Designing a minibinder against a Methanothrix response regulator

Target, a response regulator from Methanothrix sp. (possibly one domain of it): MIQERDEPLAILLAEDDPVWQKMALLMLKKLGHRAECVANGLEALQALEKMNYDMVVMDIQMPIMDGIKATKAIRKRWPTVPKIVVVTACSWYRESSFEAGANEFLIKPIGMEDLRAAIVRIAIE

Starting binder: EDRRRRDDILDRVLELLLDSRAYERFRRRVRRDQERFMEEFRRRRRPEPPPPDENDPLPQPFTQELKSQMSGGFRRLFEDLMRRLSRRARRRR

Structure prediction before any mutation:
């Protein structure tokens, strides 16, 4: 008997590097989730105005609006959902990411297991 | 049509990369480079506090260099894999 599968998450990826965009989208797809991509924090806010997402994977260093500023802006409007996973090459942003309202913090370059574990931790909360 | 084929090939290459030891070696290398940058920054101890900039509380040269190294390294790894796949296609002739 086939067991009921967990519902795929609707995930928004905010990342300005085109190659990393493709890699991250593929990881999320292999994990069974649907993902859409925007290139900066302002576009992320605009996407959240139009559609409901379960999770945002948020890069910090982006043009126009960085991920810290975007995370703060999201939490002013949406205090708890979507869940926000911040990703960055620089661990110095960890404390400020959580203060801004992030739920998880990952160091780039991320792998499949990093994303899987973060999604599991967010679902427990 | 031709765009669809290129996307399929790109997806296959990225899947091979994700499952490869080469990607894992790249991840370890970048993590070591990050640790060296952070240790160097800590050792030098800036006498001035970081600027009060909510957008980027860390010195831009450190964060920009780290991002640049990661992007460049990833691009090189991807291009090397593409070259190897191209060589195999030619040999099958």
């Amino acid at each position: 008997m086939i067991q009921e599968r967990d519902e795929p998450l609707a995930i928004l990826l905010a990342e300005d590097d085109p190659v990393w965009q493709k890699m991250a989208l593929l990881m999320l797809k292999k994990l069974g989730h649907r993902a859409e991509c925007v290139a900066n924090g302002l576009e992320a806010l605009q996407a959240l105005e139009k559609m409901n997402y379960d999770m945002v994977v948020m890069d910090i260093q982006m043009p126009i609006m960085d991920g810290i500023k975007a995370t703060k802006a999201i939490r002013k409007r949406w205090p708890t959902v979507p869940k926000i996973v911040v990703v960055t090459a620089c661990s110095w942003y960890r404390e400020s990411s959580f203060e801004a309202g992030a739920n998880e913090f990952l160091i780039k370059p991320i792998g499949m297991e990093d994303l899987r574990a973060a999604i599991v931790r967010i679902a427990i909360e | 049509e031709d765009r669809r084929r290129r996307d399929d090939i790109l997806d296959r290459v990225l899947e091979l990369l994700l499952d490869s030891r080469a990607y894992e070696r790249f991840r370890r290398r970048v993590r070591r480079d990050q640790e060296r940058f952070m240790e160097e920054f800590r050792r030098r101890r800036r006498p001035e506090p970081p600027p009060p900039d909510e957008n980027d509380p860390l010195p831009q040269p450190f964060t920009q260099e780290l991002k640049s190294q990661m992007s460049g390294g990833f691009r090189r790894l991807f291009e090397d894999l593409m070259r190897r796949l191209s060589r195999r296609a030619r040999r099958r002739r």

Every structure here is a prediction, and every effect on binding is computed from the modelled interface rather than measured.

1. The predicted effect of Leu18Val on binding is positive. In the binder's first helix, leucine lies against the target's Met23, Leu26 and Met27. Valine keeps the methionines and trades Leu26 for Lys30, so a shorter hydrophobic side chain seems sufficient here. Some contacts of the binder's third helix are lost, yet this mutant becomes the template, the design on which further changes are made.

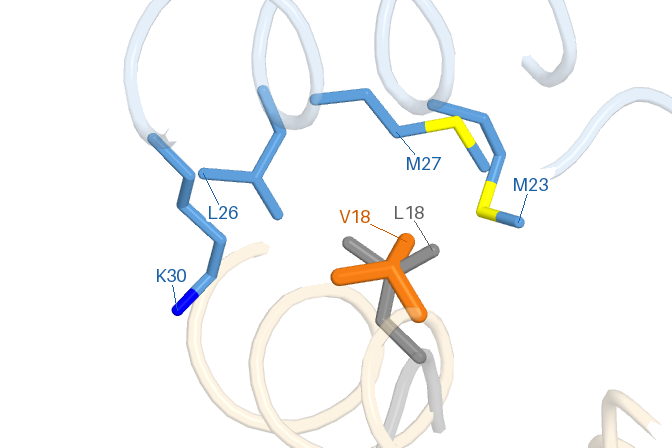
Leu18Val beside the target's Met23, Leu26, Met27 and Lys30, with the old side chain gray, the new one orange and target residues blue. These views use one predicted model apiece and draw its polar contacts as dashes; the text counts only contacts that most of the models share.

2. In the Tyr23Val/Pro47Tyr mutant, the binder's predicted hold is much weaker, and no reliable pose emerges. Tyr23, in the binder's second helix, rests on the target's Met23 and Met27 and hydrogen-bonds to the backbone of Ile110. Valine has neither that reach nor a hydroxyl. The binder's loop residue Pro47 has no steady contact, making Tyr23 the likelier cause, though the changes are not separated.

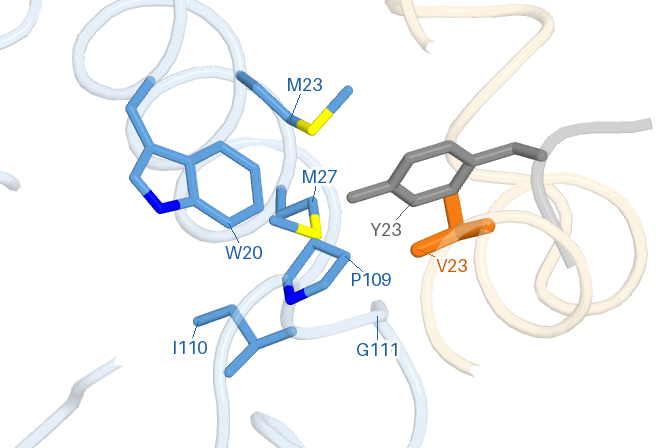
Tyr23Val with the target's Trp20, Met23, Met27 and Ile110.

3. After Asp19Ala/Arg31Tyr, the binder is expected to bind more loosely, and its placement becomes uncertain. The binder's loop residue Asp19 only grazes the target's Lys30 and Met112. Its Arg31, in the second helix, hydrogen-bonds to the target backbone at Ile107 and Pro109 and pairs with Asp114. Tyrosine cannot form that salt bridge, but either change could be responsible.

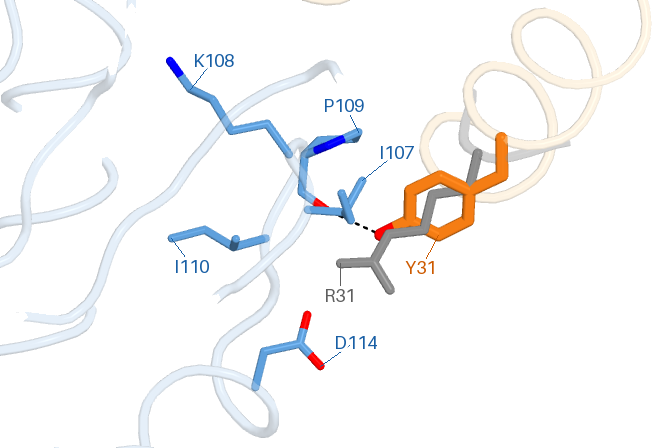
Arg31Tyr with the target's Ile107, Pro109 and Asp114.

4. With Met38Glu, the modelled hold is about the same. Methionine, in the binder's second helix, just brushes the target's Trp92, whereas glutamate hydrogen-bonds to the side chain and backbone of Ser91. New hydrogen bonds need not bring a gain, perhaps because a charged group must shed water to make them. The template stays.

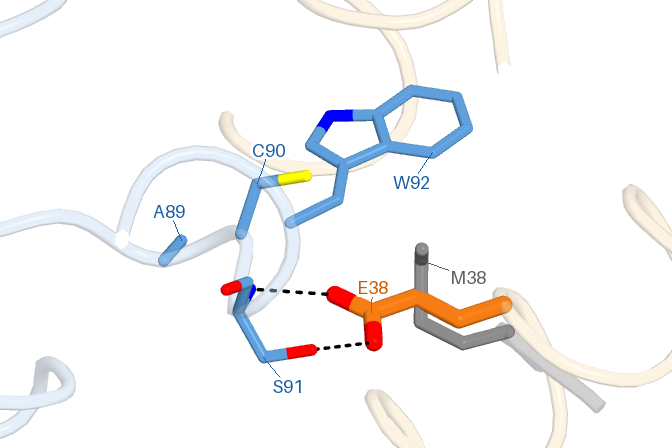
Met38Glu with the target's Ser91 and Trp92.

5. The computed effect of Phe26Val is negative. The ring, on the binder's second helix, lies against the target's Pro109, while valine makes no steady contact. Aromatic rings stack well on proline, and valine is probably too short to substitute.

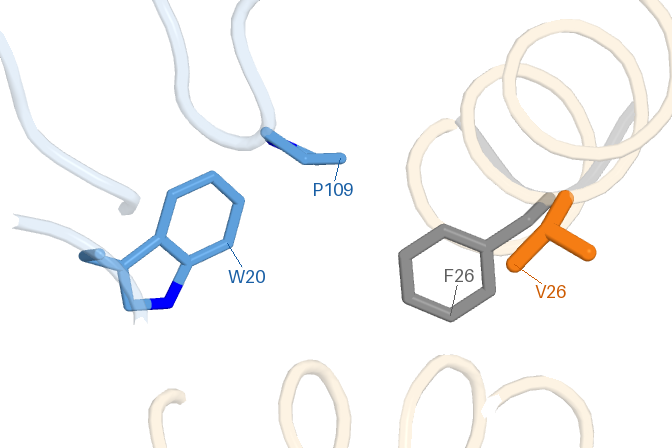
Phe26Val with the target's Trp20 and Pro109.

6. In the Leu14Lys/Glu54Lys mutant, the predicted hold is far weaker, with no dependable pose. Leu14, in the binder's first helix, packs against the target's Lys22 and Met23, and Glu54, in the binder's long loop, sits at the edge of the target's Lys69. Each change puts a positive charge near a target lysine, so repulsion is plausible at either site.

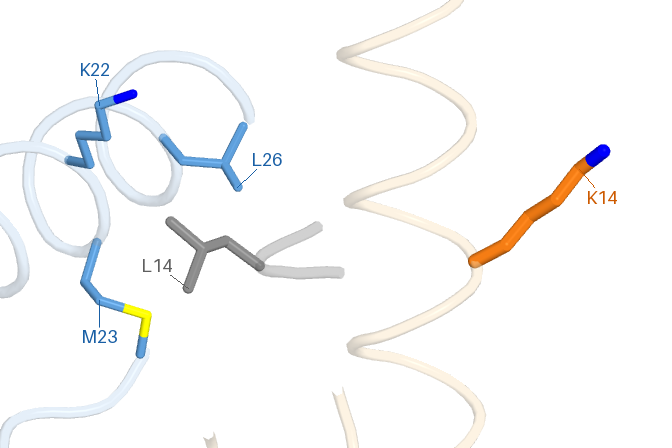
Leu14Lys, overlaid on the template's pose, with the target's Lys22, Met23 and Leu26.

7. After Thr63Ile, the binder is predicted to bind much more tightly. Both residues, in the binder's third helix, pack against the target's Gln61. The gains appear elsewhere: the binder's Phe26 reaches the target's Trp20, its Arg42 meets Trp92, and the backbone of its Pro52 hydrogen-bonds to Ser96. Isoleucine is more hydrophobic and more at home in a helix than threonine, and may help seat the whole binder. This mutant becomes the template.

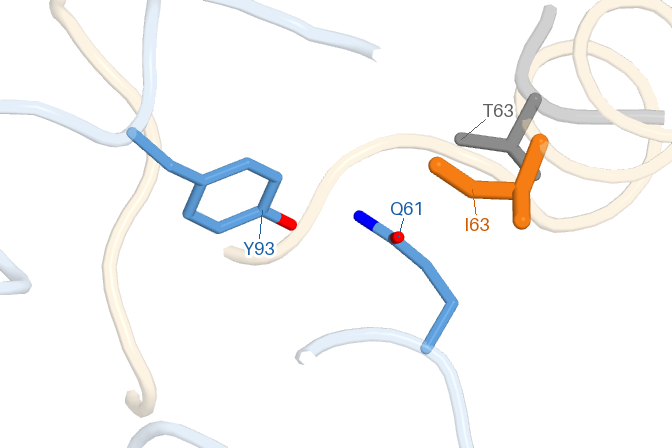
Thr63Ile with the target's Gln61 and Tyr93.

8. With Asp19Glu, the predicted hold loosens sharply, and no pose can be trusted. The charge is preserved, and the binder's aspartate only skims the target's Lys30 and Met112, so contacts do not explain the loss. The short side chain may help shape the turn between the binder's first two helices.

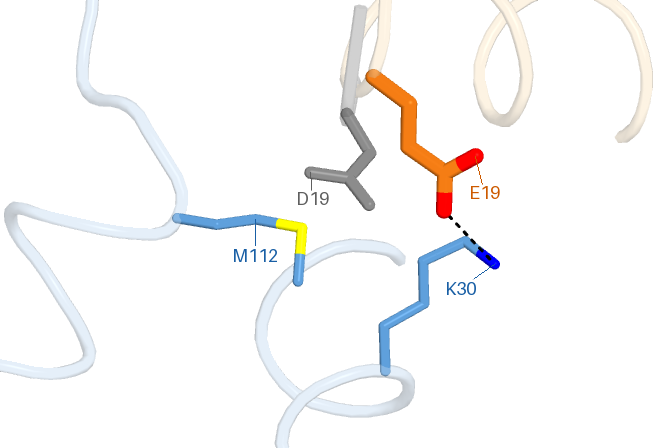
Asp19Glu with the target's Lys30 and Met112.

9. The predicted effect of Arg27Trp is strongly negative, leaving the pose unresolved. From the binder's second helix, arginine lies along the target's Pro109, Ile110 and Gly111, hydrogen-bonds to the Pro109 backbone and forms a salt bridge with Asp114. A rigid, uncharged indole probably cannot serve a site that offers backbone oxygen and an acid.

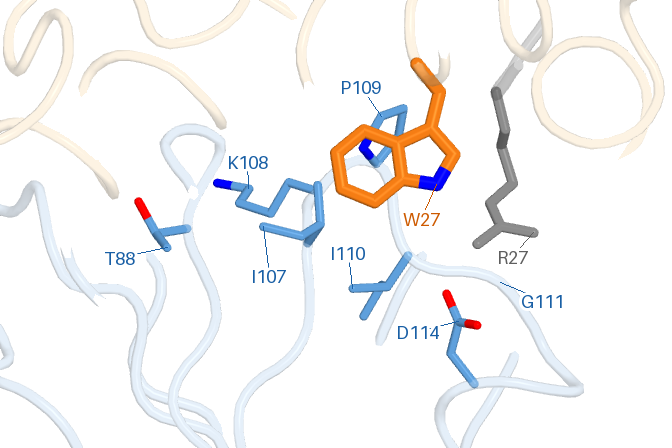
Arg27Trp, overlaid on the template's pose, with the target's Pro109, Ile110, Gly111 and Asp114.

10. In the Asp7Asn/Ser71Asn mutant, the computed hold is stronger. Position 7, in the binder's first helix, has no steady contact before or after. In the third helix, Ser71 has none either, but the longer asparagine hydrogen-bonds to the target's Trp20. The binder's Leu66 also gains packing on the target's Cys90. The new bond is an appealing explanation, though neither change is tested alone. Both pass into the template.

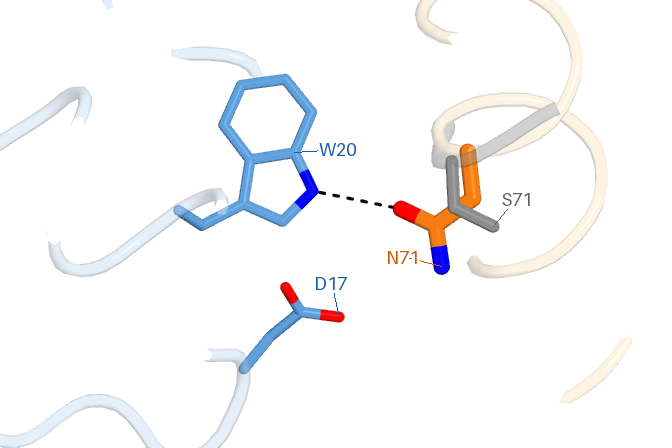
Ser71Asn with the target's Asp17 and Trp20.

11. After Met38Glu/Phe62Glu, the binder is expected to bind more loosely. Met38 now packs on the target's Cys90 and Trp92, and glutamate keeps this packing while bonding to Ser91. In the binder's third helix, Glu62 touches Trp92 as Phe62 does, but the binder's Arg42 and Pro52 leave that ring. Acids may be poor neighbors for it. Since Met38Glu is neutral on an earlier template, suspicion falls on position 62.

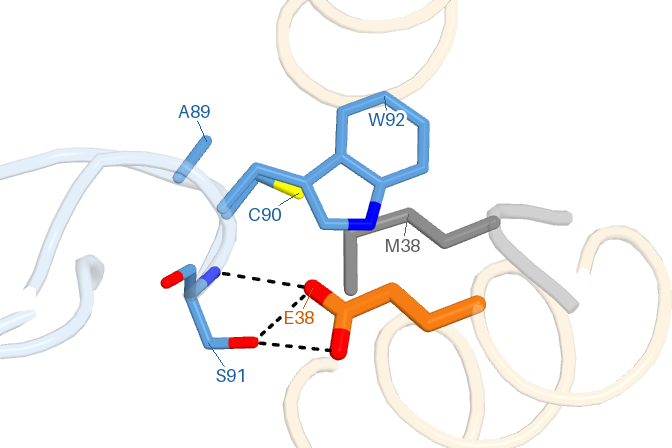
Met38Glu with the target's Cys90, Ser91 and Trp92.

12. With Asp19Asn, the modelled hold loosens greatly. Asparagine grazes the target's Lys30 and Met112 just as aspartate does, yet distant packing disappears, including that of the binder's Phe26 on the target's Trp20 and its Leu58 on Cys90. Glutamate keeps the charge and asparagine the size, so the position seems to need both, for reasons its contacts do not reveal.

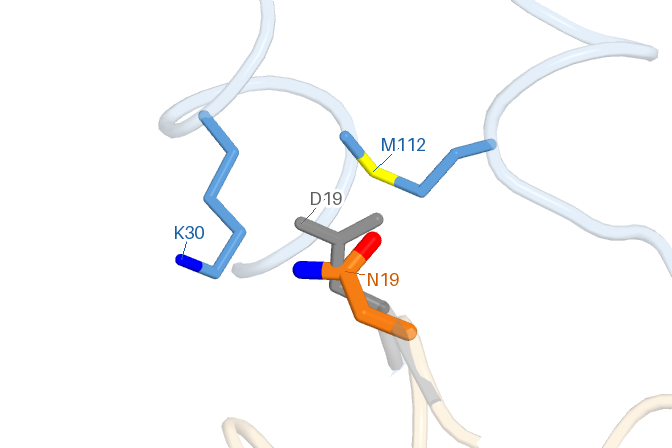
Asp19Asn with the target's Lys30 and Met112.

13. The predicted effect of Val18Asn/Pro52Glu is strongly negative. The pose shifts, and the binder's Asn18 meets the target's Met112 in place of valine's partners Met23, Met27 and Lys30. In the binder's long loop, Pro52 packs on the target's Trp92 and Tyr93 and bonds to Ser96, whereas glutamate finds no steady partner. Both changes put polar groups where nonpolar ones packed, and either may matter.

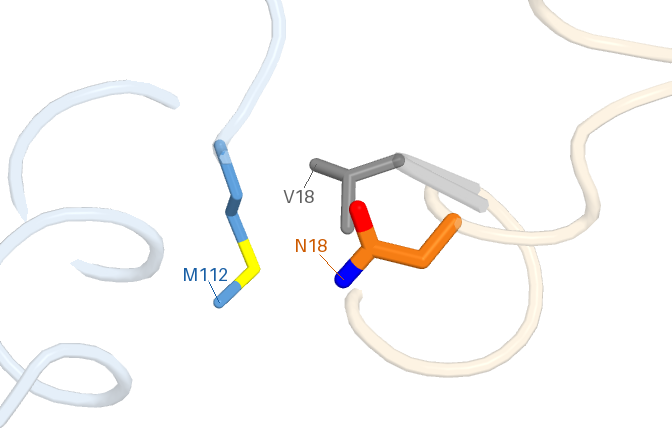
Val18Asn with the target's Met112, the old binder overlaid on the new pose.

14. In the Arg42Glu mutant, the predicted hold is much weaker. Arginine, in the binder's second helix, lies against the target's Trp92, which glutamate hardly reaches. The binder's Pro52 also loses the target's Trp92 and Ser96. An electron-rich indole face attracts cations, which may explain the preference for arginine over a shorter acid.

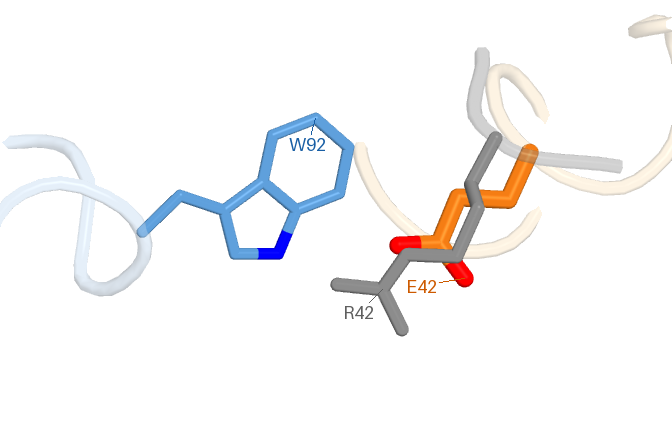
Arg42Glu with the target's Trp92.

15. After Phe41His/Glu54Tyr, the binder is predicted to bind far more loosely. Phe41, in the binder's second helix, packs on the target's Trp92, and the more polar histidine loses that contact. The binder's Glu54 now lies against the target's Ile68, Lys69 and Lys72, with a salt bridge to Lys72. Tyrosine packs on Ile68, Lys72 and Ala100 but gives up the charge pair. The blame cannot be divided.

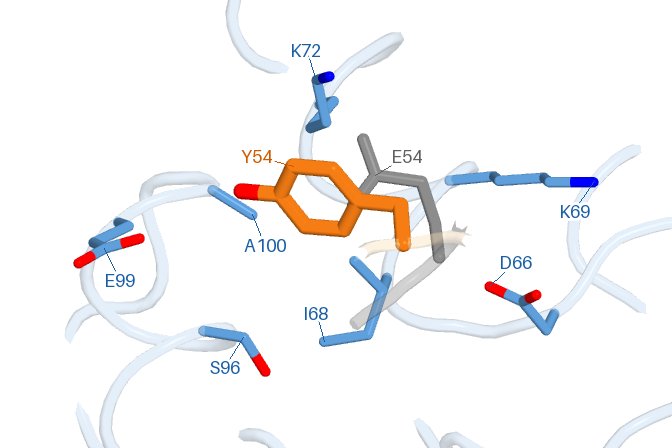
Glu54Tyr with the target's Ile68, Lys69, Lys72 and Ala100.

16. With Asp19Glu, now made on the current template, the computed hold again loosens sharply. This time a pose is available, and glutamate skims the target's Lys30 and Met112 much as aspartate does. The losses lie in the binder's long loop, at Pro52, Glu54 and Leu58, which is consistent with an indirect effect on how the binder sits.

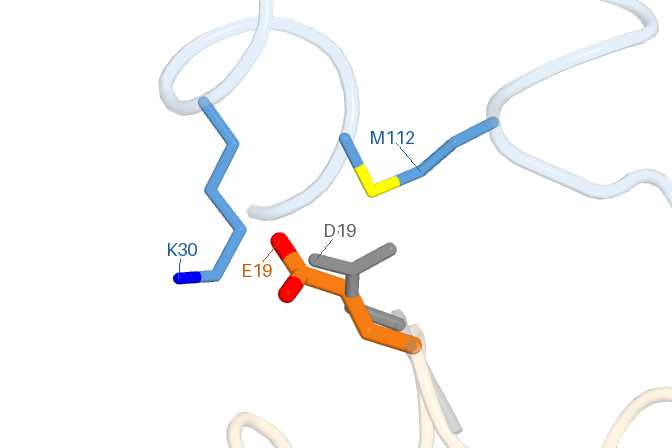
Asp19Glu with the target's Lys30 and Met112.

17. The predicted effect of Phe62Glu alone is negative. The binder's phenylalanine packs on the target's Trp92, but glutamate makes no steady contact, and the binder's Pro52 also leaves that ring. This change could therefore account for the loss in mutant 11, and it suggests that Trp92 prefers an aromatic neighbor here.

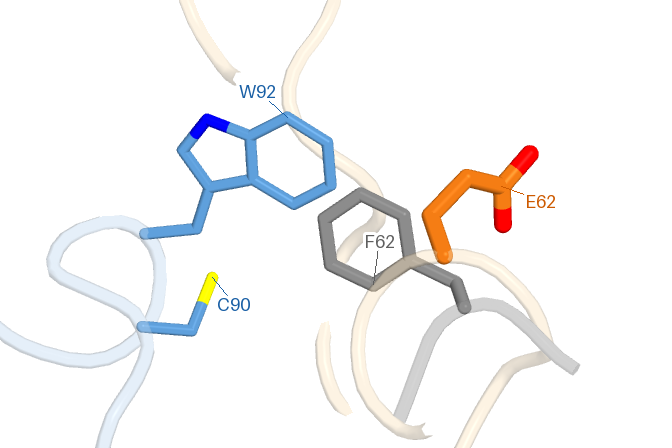
Phe62Glu with the target's Cys90 and Trp92.

18. In the Glu54Tyr/Pro57Leu mutant, the predicted hold is far weaker. The pose shifts, and the binder's Tyr54 keeps none of glutamate's contacts with the target's Ile68, Lys69 and Lys72. The binder's Pro57 lightly touches the target's Tyr93, while leucine has no steady contact. Losing the salt bridge, or proline's stiffening of the loop, could each be responsible.

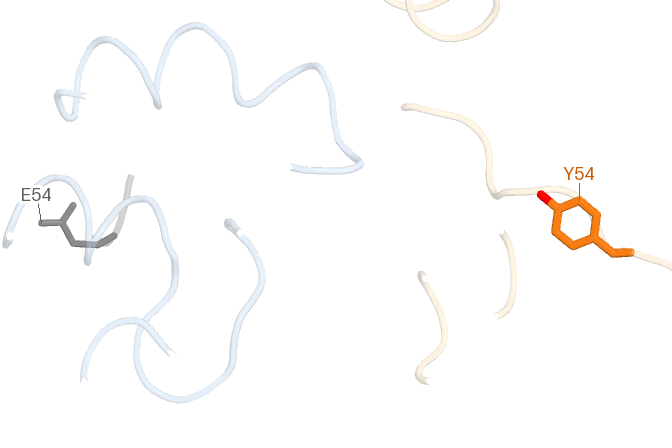
Glu54Tyr, with the old binder overlaid on the new pose and no target residue near enough to draw.

The best design overall is mutant 10, which carries Asp7Asn/Leu18Val/Thr63Ile/Ser71Asn. Its interface is modelled with confidence, and it is predicted to bind far better than the starting binder.

Final binder: EDRRRRNDILDRVLELLVDSRAYERFRRRVRRDQERFMEEFRRRRRPEPPPPDENDPLPQPFIQELKSQMNGGFRRLFEDLMRRLSRRARRRR

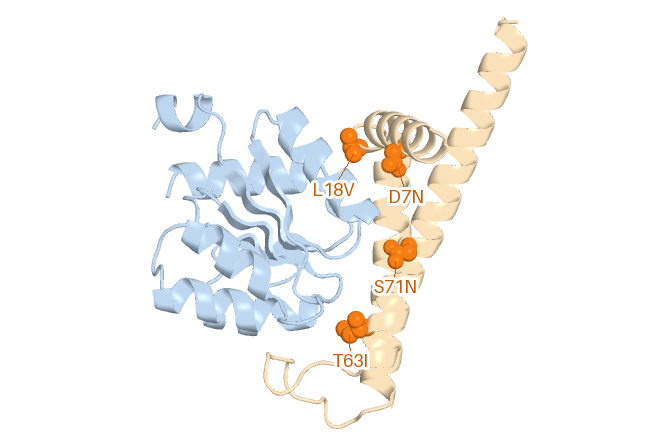
The final complex, with the target pale blue, the binder pale orange and the side chains that differ from the start as orange spheres.

The predictions favor nonpolar cover for the target's helical face around Trp20, Met23 and Met27, supplied by the binder's Leu14, Val18, Tyr23 and Phe74, with Asn71 hydrogen-bonding to Trp20. At the target's loop around Pro109, they favor an aromatic ring at binder position 26 and arginines at 27 and 31, which bond to the backbone and pair with Asp114. The target's Trp92 is best surrounded by the binder's Met38, Phe41, Arg42, Pro52, Leu58 and Phe62. Isoleucine at binder position 63, against the target's Gln61, gives the largest predicted gain, and an acid at 54 appears to suit the target's Lys72. The evidence for binder positions 14, 23, 31, 41, 52, 54 and 71 comes from paired changes and is less certain.

The predictions argue against shrinking the binder's aromatic contact residues, replacing its interface arginines, putting acids at 42 or 62, or placing lysines opposite the target's own. They also favor keeping the binder's Asp19, where even the closest substitutes are costly although it scarcely touches the target.